# Nanobody substitutions against glycine cleavage system H protein

A lysine in a loop between two strands, the family's lipoyl attachment point, was the landmark of this site on glycine cleavage system H protein from Hyphomicrobiales.

Target sequence: MLRFTEEHEWLKLDGEIATVGITSHAAEQLGDLVFVELPKVGAVLTKGEAAAVVESVKAASDVYAPLDGEVTEINEAVVAAPETVNADPQGAGWLYRMRLKDPSAMEALMDEAAYAAFPK

Starting nanobody: QVQLQESGGGLVQAGGSLRLSCAASGTISRIYVMGWYRQAPGKERELVASITRLGNTNYADSVKGRFTISRDNAKNTVYLQMNSLKPEDTAVYYCAVGLSYLGFRGGEPDYWGQGTQVTVSS

Here is the predicted structure of the unmutated complex.
């Protein structure tokens, strides 16, 4: 199940584990990333708090926790090569994975069609 | 505009401890990095420790294991716990803040405090 937020984050749910990243729209607006900071494995996140930070030469931006959960895995490859996020934001450019507190909360988020129609 | 208010410096004997604190106030954009630099007489200013918004830390080799940096994001406050102090730690310690990671990492924080003297006697 793939869902999107108004903050230009995507979530892909597999069981109770969501993979989280930024959309291609967000990556394009930021420009080439030069720095990515990821949460700690085991961090308990509350929806809306800063979970990651991405920085291009133009700006630094928070990536917000899209739902409540606990971080289970981080993508160390994007820390080593931040440009991967720009090259493949919804694939190899994933940021972290988290176990959702309530997986049904995914159903309130935008699907792909709704996100495509969302004013940007 | 950000104003930095430092406290906690002073005179201490070798082997002692001090805790520095620095609060940021004013019209605050998001602060991505906070940290401490120091400058001993006749030396260039050097980074001592930094901490990112998510809590990732970096330390100068000379202070690893002895100094601990922490921050309270709600108060925009950074702390430096300095243990096992040595005479070579004597310096003016400056609080520093970055509104971007790139500027801070390049040695050019966006804002500086006025500094607090730390003196370690033998």
């Amino acid at each position: 199940m793939l869902r999107f937020t108004e903050e230009h984050e995507w979530l892909k749910l597999d069981g109770e584990i969501a993979t989280v990243g930024i959309t291609s729209h967000a990556a394009e607006q930021l420009g080439d990333l030069v720095f990515v900071e990821l949460p700690k494995v085991g961090a308990v996140l509350t929806k809306g708090e800063a979970a990651a930070v991405v920085e291009s030469v133009k700006a630094a931006s928070d990536v917000y926790a899209p739902l409540d959960g606990e971080v289970t895995e981080i993508n160390e490859a994007v820390v080593a090569a931040p440009e991967t996020v720009n090259a493949d934001p919804q694939g190899a450019g994933w940021l972290y994975r988290m176990r959702l507190k309530d997986p049904s909360a995914m159903e309130a988020l935008m699907d792909e069609a709704a996100y495509a129609a969302f004013p940007k | 505009q950000v104003q930095l208010q430092e406290s906690g410096g002073g005179l201490v004997q070798a082997g002692g401890s001090l805790r520095l604190s620095c609060a940021a106030s004013g019209t605050i954009s998001r602060i991505y990095v906070m940290g401490w630099y120091r400058q001993a007489p006749g030396k260039e200013r050097e980074l001592v420790a930094s901490i990112t918004r998510l809590g990732n830390t970096n330390y100068a080799d000379s202070v690893k294991g002895r100094f601990t940096i922490s921050r309270d994001n709600a108060k925009n406050t950074v702390y430096l716990q300095m243990n096992s102090l040595k005479p070579e730690d004597t310096a003016v310690y400056y609080c520093a803040v970055g509104l971007s990671y790139l500027g801070f990492r390049g040695g050019e924080p966006d804002y500086w405090g006025q500094g607090t003297q730390v003196t370690v006697s033998s």

All structures and outcomes were computed, and none was checked by experiment. Each variant was built on and compared with the template, the best design up to that point. Numbering ran sequentially along each chain, without an antibody scheme.

## 1. G98D and S100R

In the binder's CDR3, Gly98 had no steady contact and Ser100 grazed target Glu55. The expectation was that the pair weakened binding. No reliable pose emerged, leaving neither substitution individually accountable.

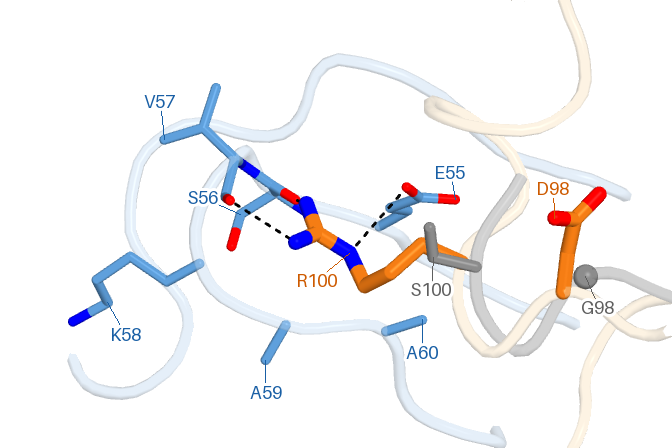
G98D and S100R near target Glu55 to Ala60, with old side chains gray, new ones orange and target residues blue. In every panel, a dashed line is a polar contact in that particular model; the discussion ignores those that don't recur across predictions.

## 2. R30E, R53S and N56I

Binder Arg30 (CDR1) and Arg53 (CDR2) formed salt bridges with target Asp62, while Asn56 (CDR2) hydrogen-bonded to target Glu37 and Lys40. Upon substitution, the complex was predicted to form far less readily. Its pose was uncertain, plausibly because Asp62 lost both positive partners and faced an acid.

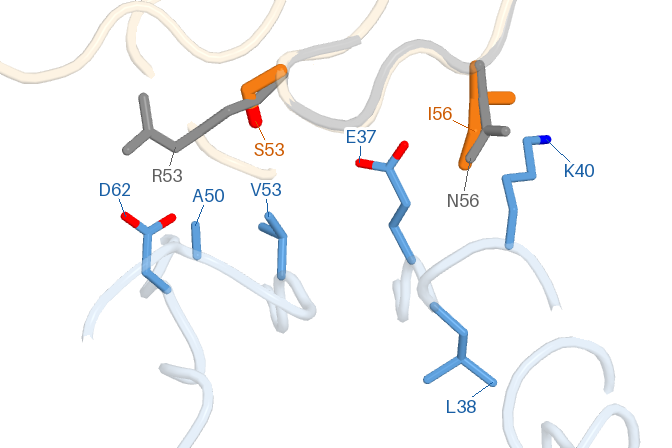
N56I and R53S, overlaid on the template's pose, near target Glu37 and Asp62.

## 3. L54I and N56D

Binder Leu54 (CDR2) packed against target Glu37 and Ala50 through Val53, and Asn56 bonded to Glu37 and Lys40. When both were replaced, predicted binding was greatly weakened. The model found no dependable placement. Isoleucine's earlier branching may have fitted poorly, or aspartate may have repelled Glu37.

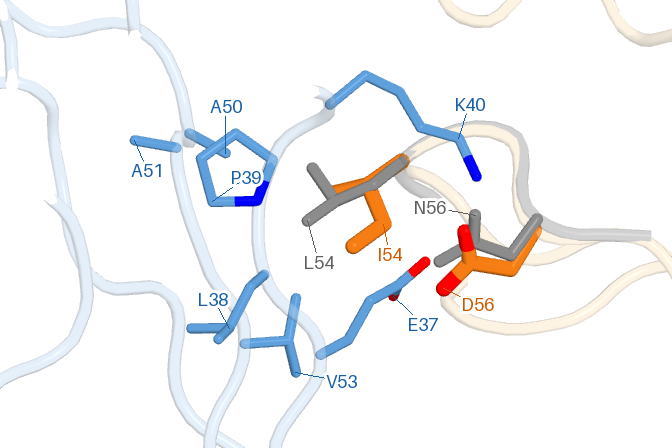
L54I and N56D, overlaid on the template's pose, near target Glu37, Lys40 and Val53.

## 4. L54K and S100A

Binder Leu54 lay on the target's alanine-rich patch, and Ser100 brushed target Glu55. These substitutions in the binder sharply weakened modelled binding. The pose was unresolved, with a charge on that nonpolar patch the likelier cause.

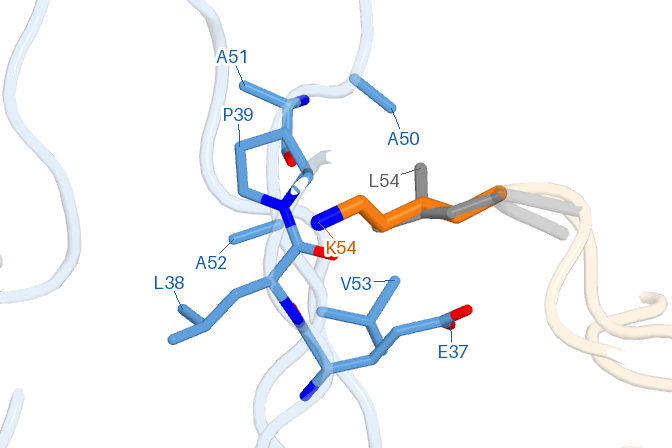
L54K, overlaid on the template's pose, near target Ala50 to Val53.

## 5. R30K and N56R

Binder Arg30 bonded to target Asp62 and Tyr64, and Asn56 to target Glu37 and Lys40. The forecast was that the pair weakened binding severely. No convincing complex emerged. Lysine conserved the charge at 30, so suspicion fell on the bulky arginine at 56.

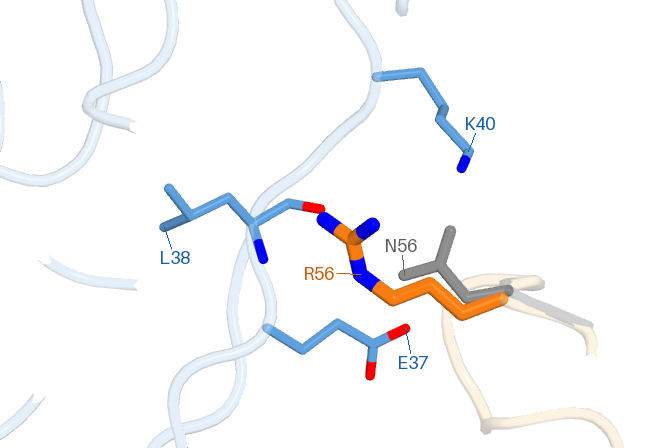
N56R, overlaid on the template's pose, near target Glu37 and Lys40.

## 6. R30K and S100R

Binder Arg30 engaged target Asp62 and Tyr64, whereas Ser100 hardly reached target Glu55. Upon these substitutions, the modelled complex formed more readily, and the variant became the template.

Lys30 kept both interactions. Arg100 packed against target Glu55, Val57 and Ala59 and hydrogen-bonded to the Val57 backbone, so its longer reach probably helped. In hindsight, G98D and N56R were the likely liabilities in variants 1 and 5.

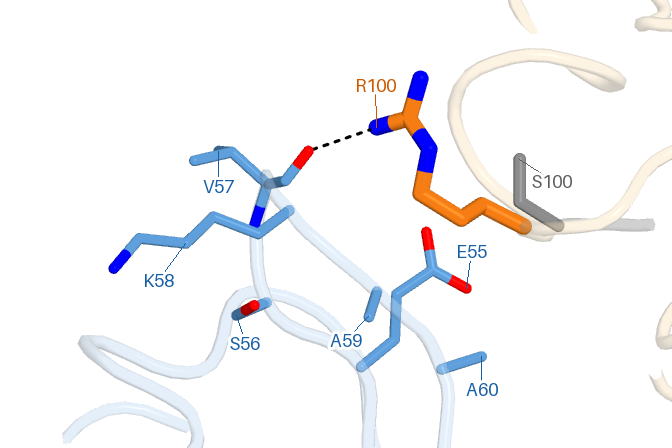
S100R near target Glu55, Val57 and Ala59.

## 7. Y32S, N56K and L99Y

Binder Tyr32 (CDR1) covered target Val53 and Ala60 through Asp62, hydrogen-bonding to the last. Binder Asn56 bonded to target Glu37, and Leu99 (CDR3) grazed target Ala60. When all three were replaced, predicted binding fell steeply. No trustworthy pose remained, perhaps because serine could not cover the ring's footprint.

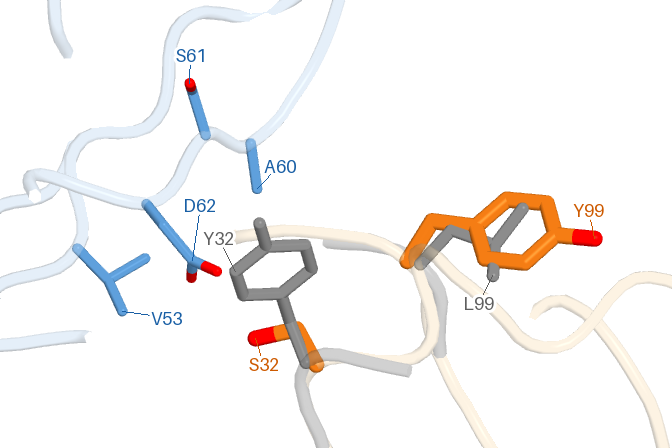
Y32S and L99Y, overlaid on the template's pose, near target Val53, Ala60 and Asp62.

## 8. T52Y

Binder Thr52 (CDR2) packed against and hydrogen-bonded to target Glu37. T52Y in the binder strengthened predicted binding and was carried forward.

Tyr52 gave up that bond but packed on both Phe35 and Glu37 of the target. The backbones of binder Arg53 and Leu54 gained hydrogen bonds to Glu37, and Leu54 reached target Leu38, although binder Tyr32 lost some contacts. Aromatic packing and a better-seated CDR2 probably outweighed the losses.

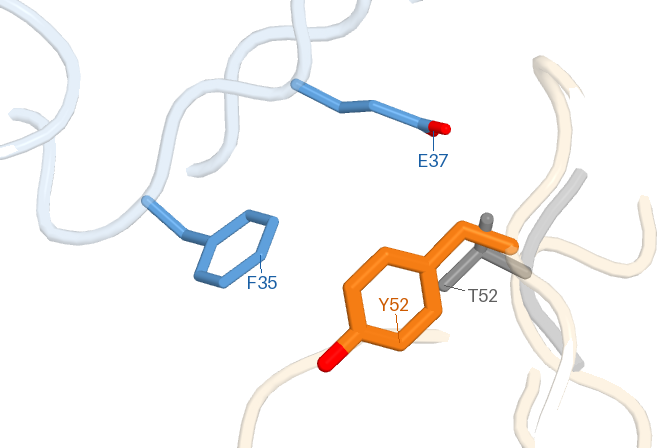
T52Y beside target Phe35 and Glu37.

## 9. G103A

Binder Gly103 (CDR3) had no steady target contact. The prediction was that alanine strengthened binding, and it joined the template.

Ala103 made no steady contact either. Elsewhere, binder Asn56 gained a backbone hydrogen bond to target Glu37, and Arg53 left target Val53. The contacts did not clearly explain the gain, though alanine may have stiffened the loop.

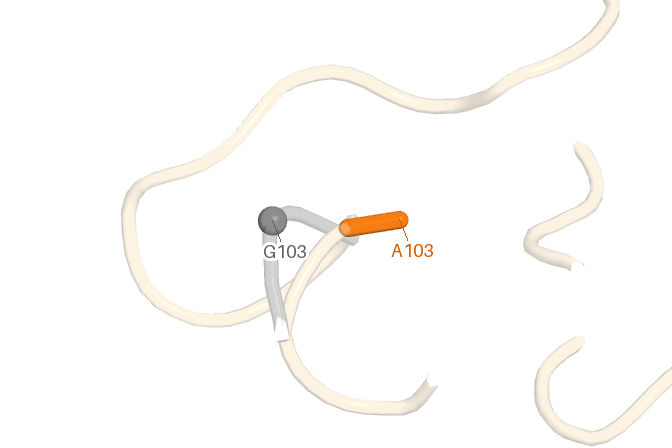
G103A, with no target residue close enough to draw.

## 10. N58D, Y101V and E108R

Binder Asn58 (CDR2) and Glu108 (CDR3) had no steady contacts. Tyr101 (CDR3) packed on target Phe35, Glu37, Val53 and Glu55, bonding to Glu37 and, through its backbone, to Glu55. Upon substitution, the complex was expected to form more readily, and all three changes were kept.

Val101 retained only the Phe35 packing and the backbone bond, while Asp58 and Arg108 stayed out of contact. Binder Lys30 lost its bond to target Tyr64. The contacts offered no clear explanation, and credit could not be divided.

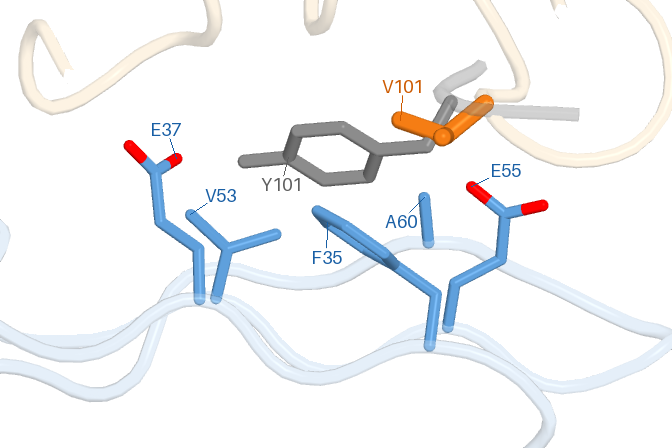
Y101V near target Phe35, Glu37, Val53 and Glu55.

## 11. V101Y

Binder Val101 packed on target Phe35 and bonded through its backbone to target Glu55. When tyrosine was restored, modelled binding weakened, so valine stayed.

Tyr101 made the same contacts, and binder Lys30 and Tyr32 even regained hydrogen bonds. This reversal suggested that valine itself helped, perhaps because its branched side chain favored an extended backbone.

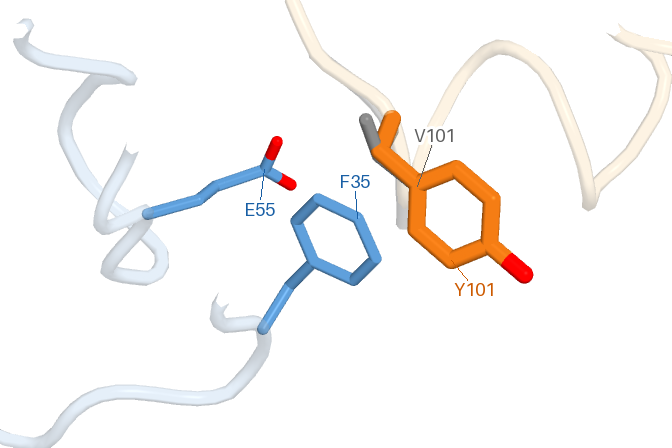
V101Y beside target Phe35 and Glu55.

## 12. R53Y, L54R and V101F

Binder Arg53 paired with target Asp62, Leu54 covered the alanine-rich patch, and Val101 touched target Phe35. These substitutions in the binder greatly weakened expected binding. No credible pose was found. The lost salt bridge, the charge at 54 and the bulk at 101 were all possible causes.

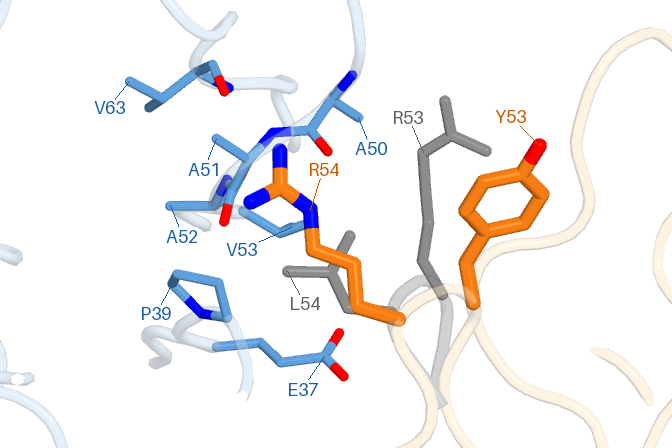
L54R and R53Y, overlaid on the template's pose, near target Glu37 and Ala50 to Val53.

## 13. K30P and L54Y

Binder Lys30 no longer had a steady contact, while Leu54 packed on target Glu37, Leu38, Ala50, Ala52 and Val53. The model's estimate was that the pair weakened binding drastically. Placement was uncertain. Tyrosine may have been too large, or proline may have distorted CDR1.

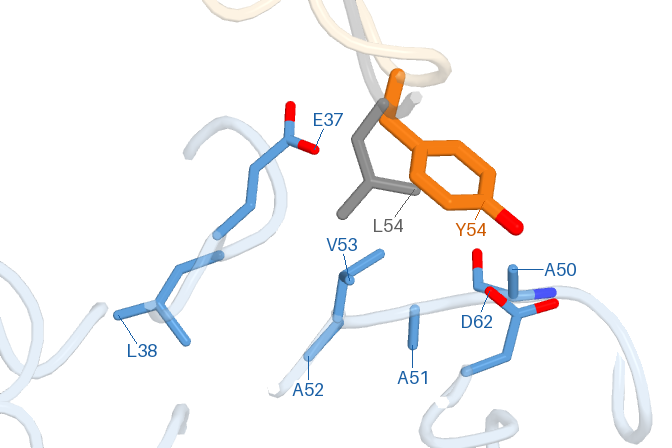
L54Y, overlaid on the template's pose, near target Leu38, Ala50 and Val53.

## 14. V101N

Binder Val101 rested on target Phe35, with its backbone bonded to target Glu55. Upon V101N, the computed complex formed less readily, and valine again stayed.

Asn101 kept both contacts and added a hydrogen bond to Glu55. That bond may not have repaid the cost of stripping water from a polar group beside Phe35.

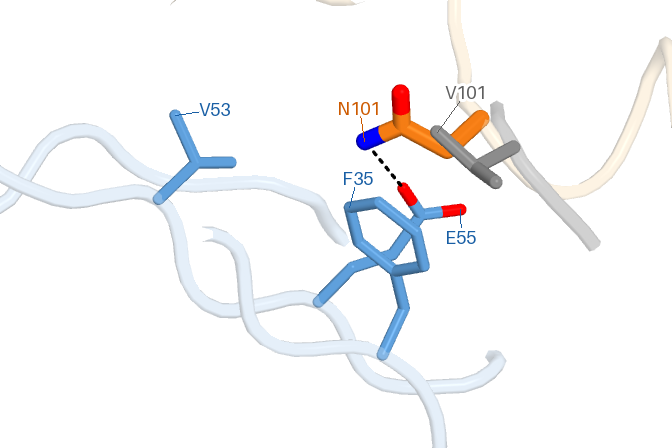
V101N near target Phe35, Val53 and Glu55.

## 15. Y52R, R100L and L102W

Binder Tyr52 packed on target Phe35 and Glu37. Arg100 formed a salt bridge with target Glu55 and bonded to the Ser56 and Val57 backbones, while Leu102 (CDR3) touched target Val34. When all three were replaced, predicted binding was much weaker.

Arg52 kept similar packing, and Trp102 added contacts with target Glu55 and Val57. However, Leu100 only packed against the loop around target Lys58, and binder Gly55 and Asn56 lost their backbone bonds to Glu37. Extra packing apparently could not replace these polar interactions.

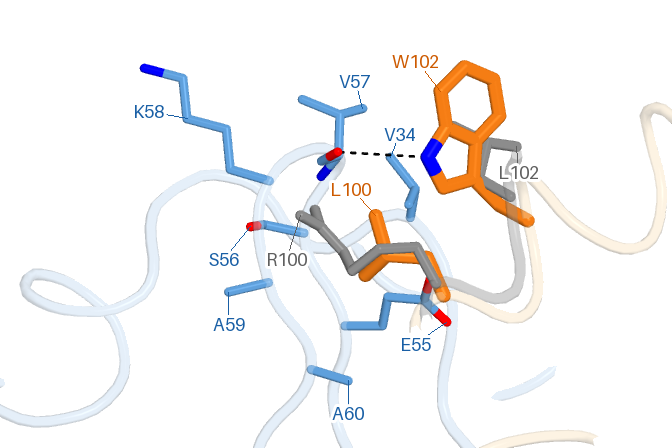
R100L and L102W near target Val34, Glu55 and Lys58.

## 16. Y32I, L102M and R105W

Binder Tyr32 lay against target Val53, Ala60 and Ser61, Leu102 against Val34, and Arg105 (CDR3) against Phe35. These substitutions in the binder markedly weakened computed binding. No reliable pose emerged. As in variant 7, the ring at 32 was gone, but its role was not isolated.

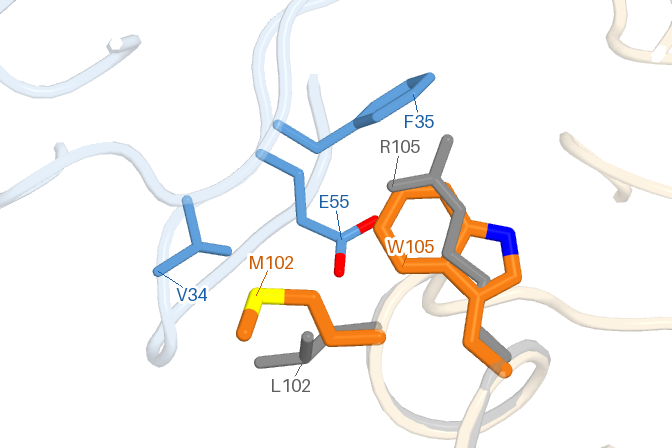
L102M and R105W, overlaid on the template's pose, near target Val34, Phe35 and Glu55.

## 17. L54P

Binder Leu54 packed on the alanine-rich patch and hydrogen-bonded through its backbone to target Glu37. The expectation was that proline weakened binding severely. The complex could not be placed with confidence. Proline lacks a backbone NH and has a short reach, so it probably compromised both roles.

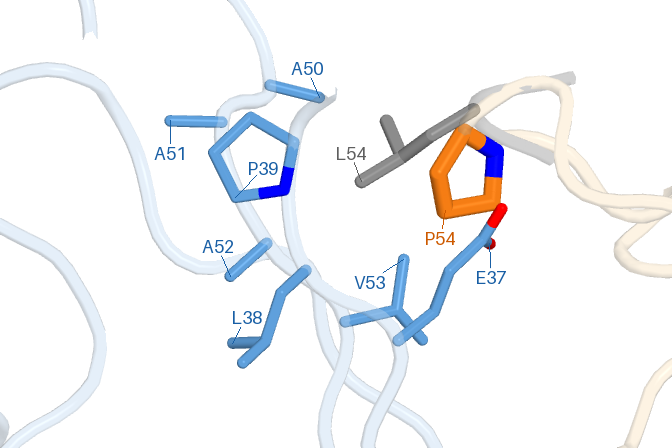
L54P, overlaid on the template's pose, near target Glu37, Leu38 and Val53.

## What the predictions favored

The best design was variant 10, carrying R30K, T52Y, N58D, S100R, Y101V, G103A and E108R. Its interface was modelled confidently, and its predicted binding far exceeded that of the start.

Final nanobody: QVQLQESGGGLVQAGGSLRLSCAASGTISKIYVMGWYRQAPGKERELVASIYRLGNTDYADSVKGRFTISRDNAKNTVYLQMNSLKPEDTAVYYCAVGLRVLAFRGGRPDYWGQGTQVTVSS

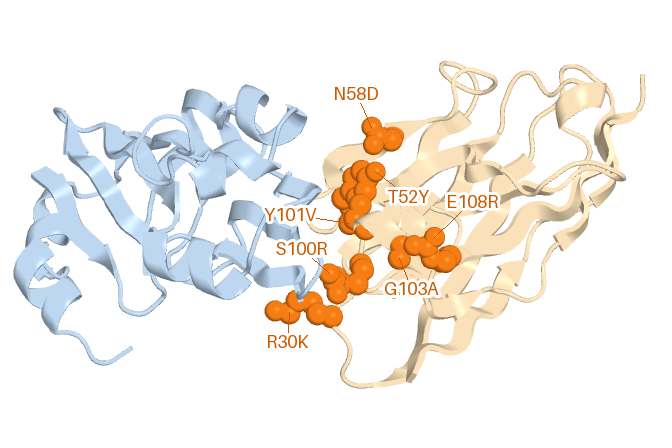
The final complex, with the target pale blue, the binder pale orange and changed side chains as orange spheres.

The predictions favored a binder that met the target's acids with backbone hydrogen bonds and arginines. The backbone of binder residues 53 to 56 held target Glu37, and that of 101 and 102 held Glu55. Binder Arg53 paired with target Asp62, and Arg100 with Glu55.

Packing called for tyrosine at binder position 52 and compact, nonpolar valine at 101, both against target Phe35, which binder Arg105 also touched. Binder Leu54 covered the alanine-rich patch, Tyr32 lay on target Val53 and Ala60, and Leu102 met target Val34.

The changes to avoid were proline at 54 and tyrosine or asparagine at 101. Every other replacement of binder Tyr32, Arg53, Leu54 or Asn56 also accompanied far weaker predicted binding, though only in combinations. Additional contacts alone did not reliably improve a design.